The binder covered a largely helical face of a histone deacetylase interacting domain-containing protein from Basidiomycota, a surface of aliphatic and aromatic side chains bordered by lysines and polar loops. The binder was an antibody Fv, numbered here sequentially along each chain.

Target: MATLNVKDALSYLDQVKVQFAEHPDVYNRFLDIMKDFKSQTIDTPGVIERVSTLFRGHPSLIQGFNTFLPPGYRIERPAALASPAQSTG

Starting binder: VH: QVQLQQPGAELVRPGASVKLSCKASGYTFTDFYINWFKQRPDQGLEWIGRIDPEDGNTHYNQKFKDKAILTVDRSSSTAYMQLSSLTSEDSAVYYCTRQPIKDFTEDYFDYWGQGTSVTVSS VL: DVVMTQTPLSLPVSLGDQASISCRSSQTSLFMEHLLHLHWYLQKPGQSPKLLIYKTLYRYSGVPDRFSGSGSGTDFTLKISRVEAEDLGVYFCSQAGTTPPTFGGGTKLEIK

Folding the sequences together gives this model.
Amino acid sequence: MATLNVKDALSYLDQVKVQFAEHPDVYNRFLDIMKDFKSQTIDTPGVIERVSTLFRGHPSLIQGFNTFLPPGYRIERPAALASPAQSTG
Amino acid sequence: QVQLQQPGAELVRPGASVKLSCKASGYTFTDFYINWFKQRPDQGLEWIGRIDPEDGNTHYNQKFKDKAILTVDRSSSTAYMQLSSLTSEDSAVYYCTRQPIKDFTEDYFDYWGQGTSVTVSS
Amino acid sequence: DVVMTQTPLSLPVSLGDQASISCRSSQTSLFMEHLLHLHWYLQKPGQSPKLLIYKTLYRYSGVPDRFSGSGSGTDFTLKISRVEAEDLGVYFCSQAGTTPPTFGGGTKLEIK
């Protein structure tokens, strides 16, 4: 199967940081969502909702986040954000 | 120097309670969870729970929710675990260890106390 | 709970041998597929655990380069290229990607 490794995960986190370089509050909120999940302050549906909201307008980041979700918890709504006008690149 | 200081041993009677301490030094106490582990001879490590020293929020292993109470005293940078209704099954070495709060990618336990050996004996 | 299964339970070696310890996770966590939450510890008799390898791959400060980690999916490996006397003890893998954090049952590295 896919040979994902630690470097792939760290590369995604760097992608998020770079995407929001002009909005570090957004990046910090992402880190807070992850901390809350690991402490069980929120559950997996809560993570999905908060990440989807936080990354609204950034479908590639939402799809990239799916690689961190266990089987059965994939975010399925990026199709609306991947309209033909957005998918030419 | 980061240190988590625990007393070496406690001898207690069945049915009693004991309060174990874990004094932190050499770092900002509120930047790290304090986690507690139980280890019986020839056994692996079993997670009891963790406490956030900033606000006192706790998370417990379901197995220990009626056995352990975690608290902190921020003024002395000390975490505590009270074990109640002790039986011989509670005889073990108990460790405290720290875990970073802010960086979710740094969730390993890098500094451990030396452990407190609890012996429950009638 | 995520069960971490280590093999072997006991690994007798001669000094200078290569050693390889396996760890398997019973399920994935939020980040387990990306190996961020798999760590290795060494516990010597009478001592607390000491961190060796974090995030599957990285040696903690002061850990000799004869230790290396690898893994993918749910399968993880710790290797020691040339065992020295100071390496003897019980090795644990752990996951911390979901609560409760869990440890493997341990692998005792001992002299033949």

All structures and binding effects were computed, so only experiments could confirm them.

At the start, VL CDR-L1 lay across target A9, L10, M34, F37 and F68, while CDR-L2 rested on V6. VH F104 reached target L13, L31 and M34, and VH D107 formed a salt bridge with target K38.

The first design, E to L at position 33 of VL, was a stronger predicted binder than the start. The glutamate had only grazed target L69 and P71, whereas the leucine packed against F37. VL M32 also gained contact with target F65. A nonpolar side chain probably suited this aromatic patch better than a charge that is costly to bury. This became the running best.

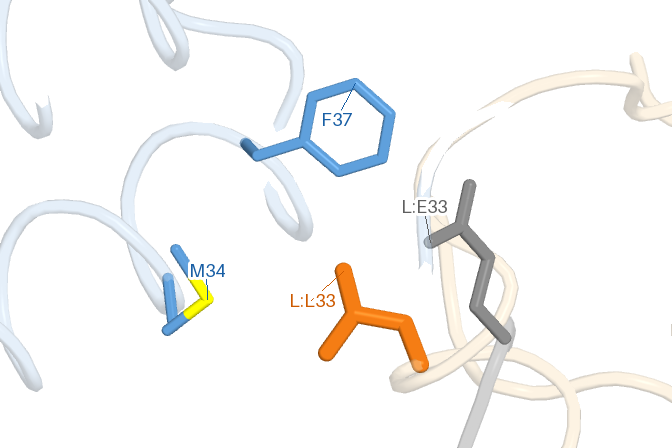
VL E to L at position 33 near target M34 and F37, with the old binder overlaid on the new pose, the old side chain gray, the new one orange and target residues blue. In every panel, a dashed line is a polar contact in that particular model; the discussion ignores those that don't recur across predictions.

According to the structural model, M to F at position 32 with L to A at position 57, both in VL, left binding about the same. The methionine had touched target Y12, L13, F65 and F68, and the ring kept L13 and F68 while trading the others for A9 and M34. The small alanine nearly lost touch with target V6. Gains and losses may have cancelled, and neither substitution was kept.

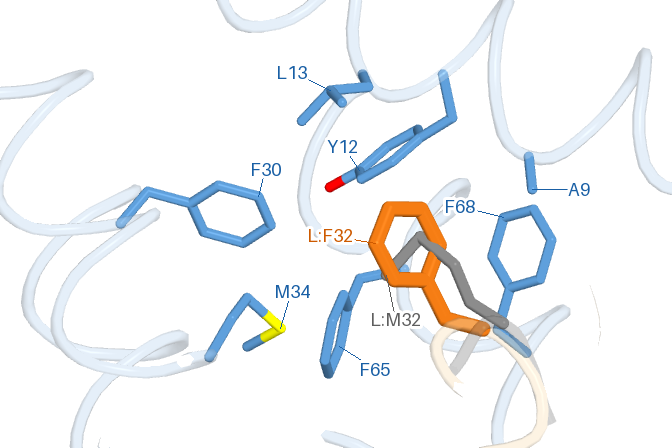
VL M to F at position 32 among target A9, Y12, L13, F30, M34, F65 and F68.

T to V at position 56 and A to N at position 96 of VL together appeared to improve predicted binding. Valine sat against target V6 as threonine had, but without a polar hydroxyl. Position 96 went from brushing target K38 to forming a backbone hydrogen bond with it, although VH F104 lost its own to that lysine. Either substitution could have been responsible, and both were carried forward.

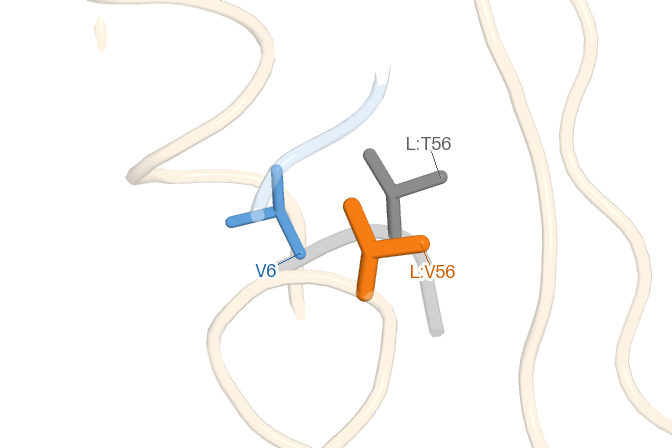
VL T to V at position 56 beside target V6.

K to R at position 55 plus P to I at position 100 of VL left a much weaker binder in the model. Arginine, like lysine, hardly reached the target, and neither residue at 100 made steady contact. Yet VL L30 lost target M34 and F65. Removing the rigid proline may have disturbed the neighbouring loops, though its effect was not isolated.

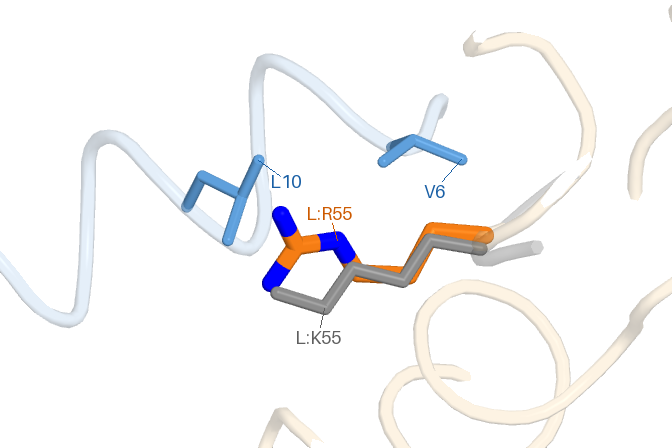
VL K to R at position 55 near target V6 and L10.

Following Y to F at position 58 and T to F at position 99 of VL, the complex was predicted to be far less stable. Both rings at 58 packed against target L10. At 99, phenylalanine kept a backbone hydrogen bond to target Q40 but lost the main-chain pairing with K38. The bulky ring may have pushed the backbones apart, although the missing tyrosine hydroxyl could also have mattered.

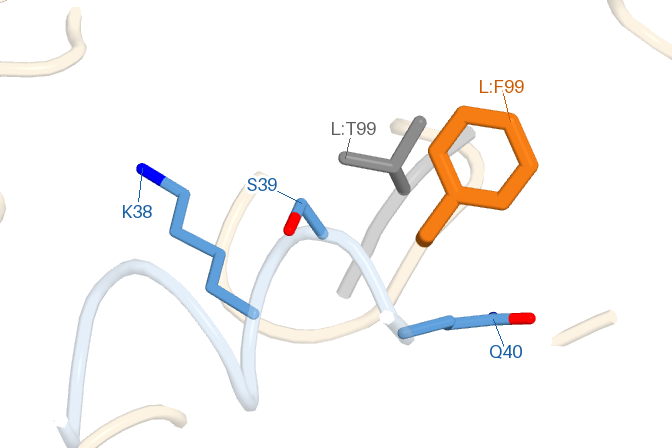
VL T to F at position 99 beside target K38, S39 and Q40.

In this model, L to V at position 30 with G to T at position 97 of VL made the Fv worse at binding. Leucine had nestled among target M34, F37 and F65, while the shorter valine only skimmed F68, L69 and P70. Threonine at 97 added little contact to offset that.

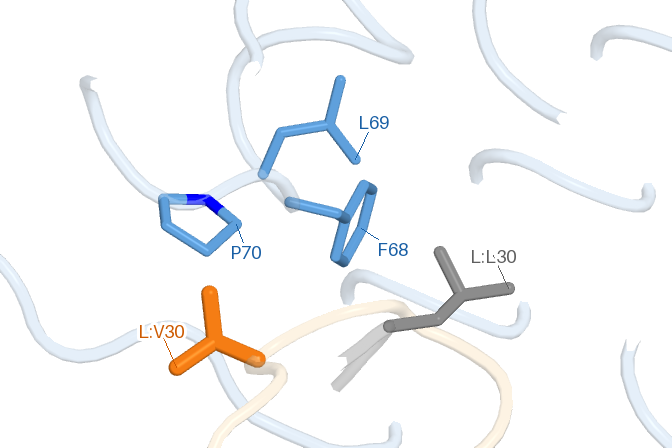
VL L to V at position 30 near target F68, L69 and P70, with the old binder overlaid on the new pose.

The design with L to F at position 33 and P to L at position 100 of VL was a weaker predicted binder than the running best. Phenylalanine left target F37 and K38 for A9 and L13, and VL L30 lost its packing on M34, F37 and F65. Position 100 still had no steady contact. The ring may have been too large for the existing arrangement, but the proline was also gone.

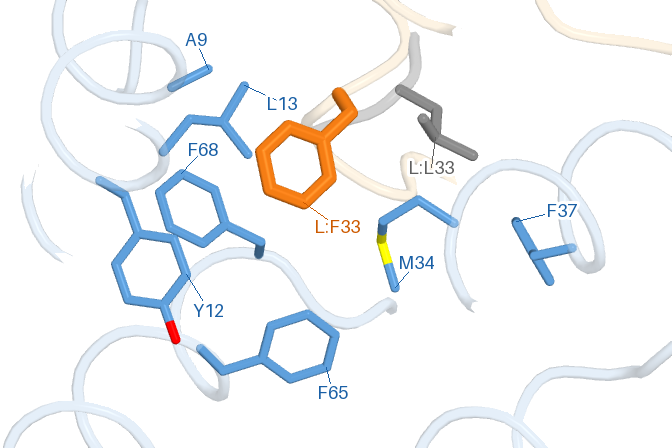
VL L to F at position 33 among target A9, Y12, L13, M34, F37, F65 and F68.

The model indicated that S to I at position 29 with G to Q at position 97 of VL greatly decreased binding. Serine had lightly touched target F37, T44 and P70, but isoleucine found no lasting partner, and glutamine merely grazed F37 and K38. VL L30 and M32 both lost target F65, suggesting that the larger side chains had shifted CDR-L1.

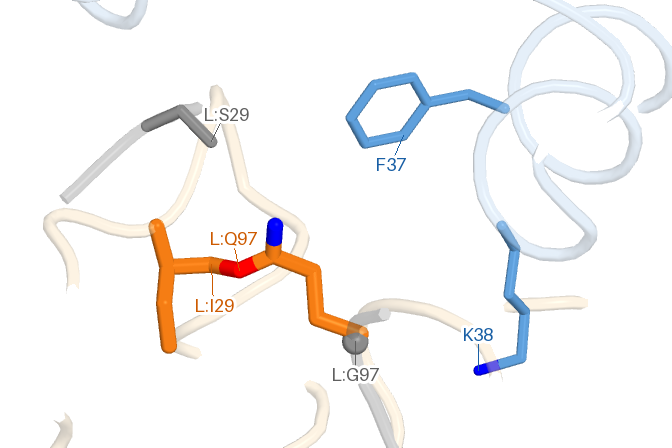
VL S to I at position 29 and G to Q at position 97 near target F37 and K38, with the old binder overlaid on the new pose.

D to E at position 107 of VH, combined with G to L at position 97 of VL, appeared to impair computed binding. Glutamate preserved the salt bridge to target K38, and leucine added packing on F37 and a backbone hydrogen bond to K38. However, VL L33 lost target F37 and VL L30 lost M34, so the new contacts may have displaced better ones.

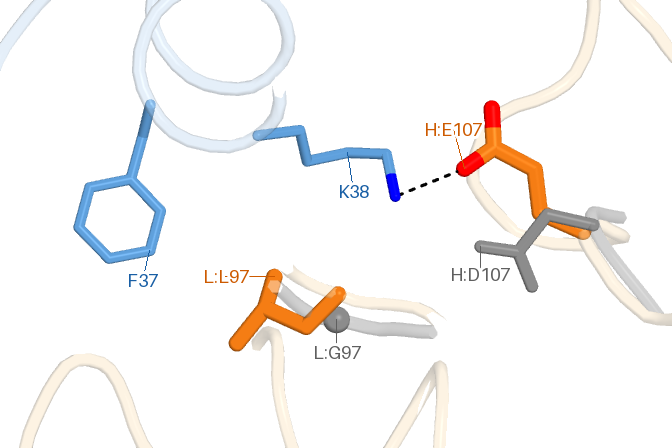
VH D to E at position 107 and VL G to L at position 97 beside target F37 and K38.

L to V at position 30 of VL, this time alone, left a weaker predicted binder. Valine again gave up target M34, F37 and F65 for glancing contacts. The substitution was thus unfavorable by itself, presumably because the patch needed leucine's extra reach.

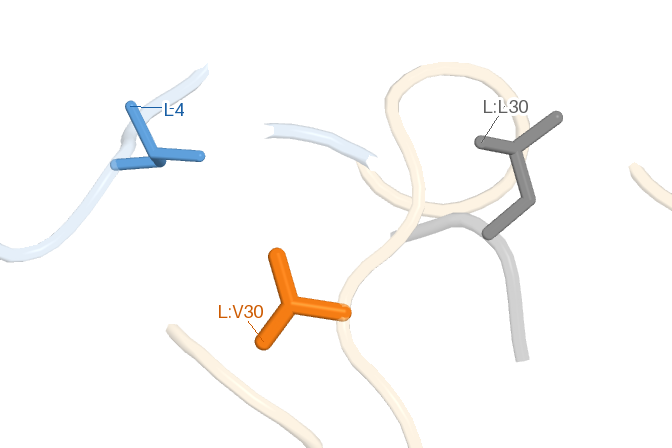
VL L to V at position 30, with target L4 drawn and the old binder overlaid on the new pose.

After L to E at position 57 and T to R at position 98 of VL, the modelled complex was more stable. Leucine had packed against target V6 and K7, whereas glutamate kept V6 and formed a salt bridge with K7. Arginine retained threonine's contact with target Q40, added packing on F37 and hydrogen-bonded to the F37 backbone. Both plausibly satisfied polar groups at the rim, though their shares could not be separated. This became the running best.

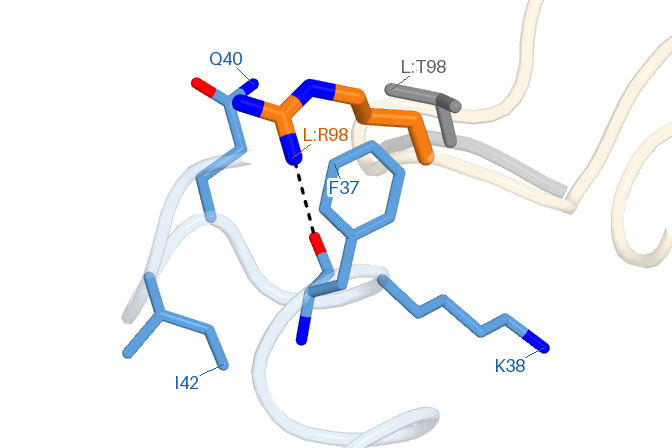
VL T to R at position 98 among target F37, K38, Q40 and I42.

In the model, F to L at position 31 with T to L at position 99 of VL made binding no better or worse. Position 31 kept its packing and main-chain hydrogen bond with target F68 but lost P70. Leucine at 99 gave up threonine's side-chain hydrogen bond to the target K38 backbone and packed on S39. Neither was kept.

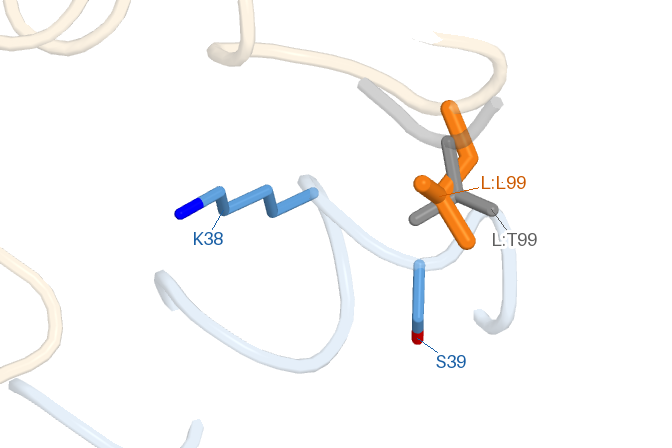
VL T to L at position 99 beside target K38 and S39.

The design carrying S to V at position 29 and T to L at position 99 of VL was a weaker predicted binder. Valine exchanged serine's hydrogen bond to target T44 for packing on F37, and position 99 again lost its side-chain bond to the K38 backbone. Nonpolar contact apparently did not repay the two missing hydroxyls.

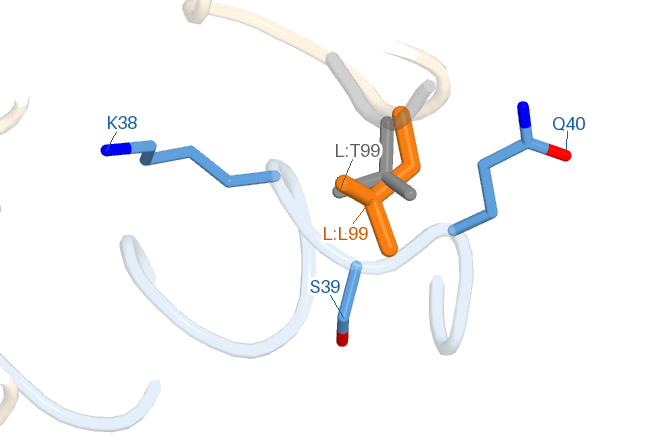
VL T to L at position 99 near target K38, S39 and Q40.

According to the model, F to L at position 31 of VL alone left binding essentially unaffected and was not kept. Packing on target F68 and P70 disappeared, but the main-chain hydrogen bond to F68 survived, suggesting that the ring itself was dispensable.

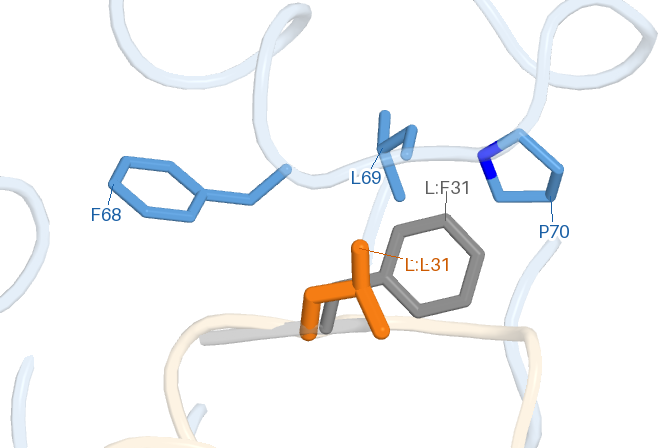
VL F to L at position 31 beside target F68, L69 and P70.

On its own, T to L at position 99 of VL appeared to impair predicted binding. The main-chain bonds to target K38 and Q40 remained, but leucine could not replace the hydroxyl's hydrogen bond. That was a likely cost, although the contacts did not explain why it went unseen alongside the substitution at 31.

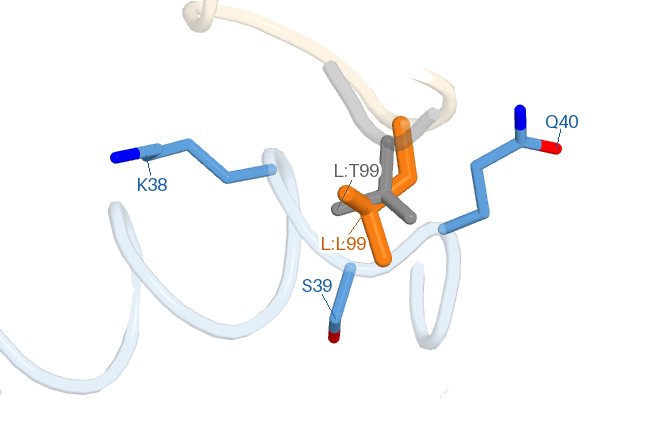
VL T to L at position 99 alongside target K38, S39 and Q40.

The best design overall, predicted to bind far better than the start, carried five VL substitutions: E to L at 33, T to V at 56, A to N at 96, L to E at 57 and T to R at 98.

Final binder: VH: QVQLQQPGAELVRPGASVKLSCKASGYTFTDFYINWFKQRPDQGLEWIGRIDPEDGNTHYNQKFKDKAILTVDRSSSTAYMQLSSLTSEDSAVYYCTRQPIKDFTEDYFDYWGQGTSVTVSS VL: DVVMTQTPLSLPVSLGDQASISCRSSQTSLFMLHLLHLHWYLQKPGQSPKLLIYKVEYRYSGVPDRFSGSGSGTDFTLKISRVEAEDLGVYFCSQNGRTPPTFGGGTKLEIK

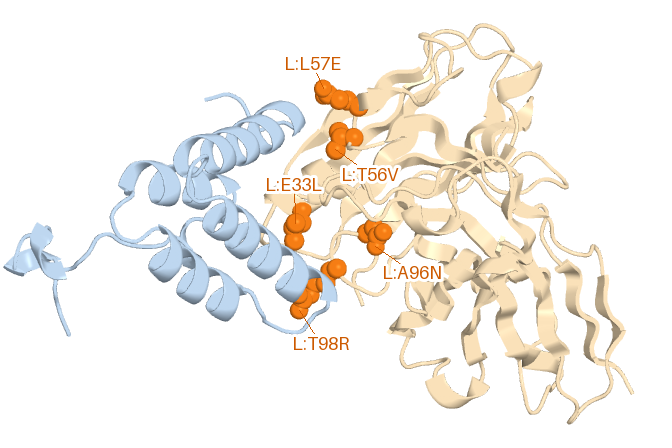
The whole final complex, with the target pale blue, the binder pale orange and side chains that differ from the start as orange spheres.

For this target, the predictions favored nonpolar side chains over the patch around F37, F65 and F68, especially leucines at VL 30 and 33, supported by VL M32, L35 and L36 and VH F104. VL 31 tolerated either phenylalanine or leucine. At the rim they favored polar partners: VH D107 and VL N96 and T99 for target K38, VL E57 for K7, and VL R98 for the F37 backbone, though 57, 96 and 98 improved only within pairs. They argued against shortening VL 30 or making VL 99 bulky and nonpolar. Replacing VL S29, G97 or P100 also looked risky, but was only tried alongside other substitutions.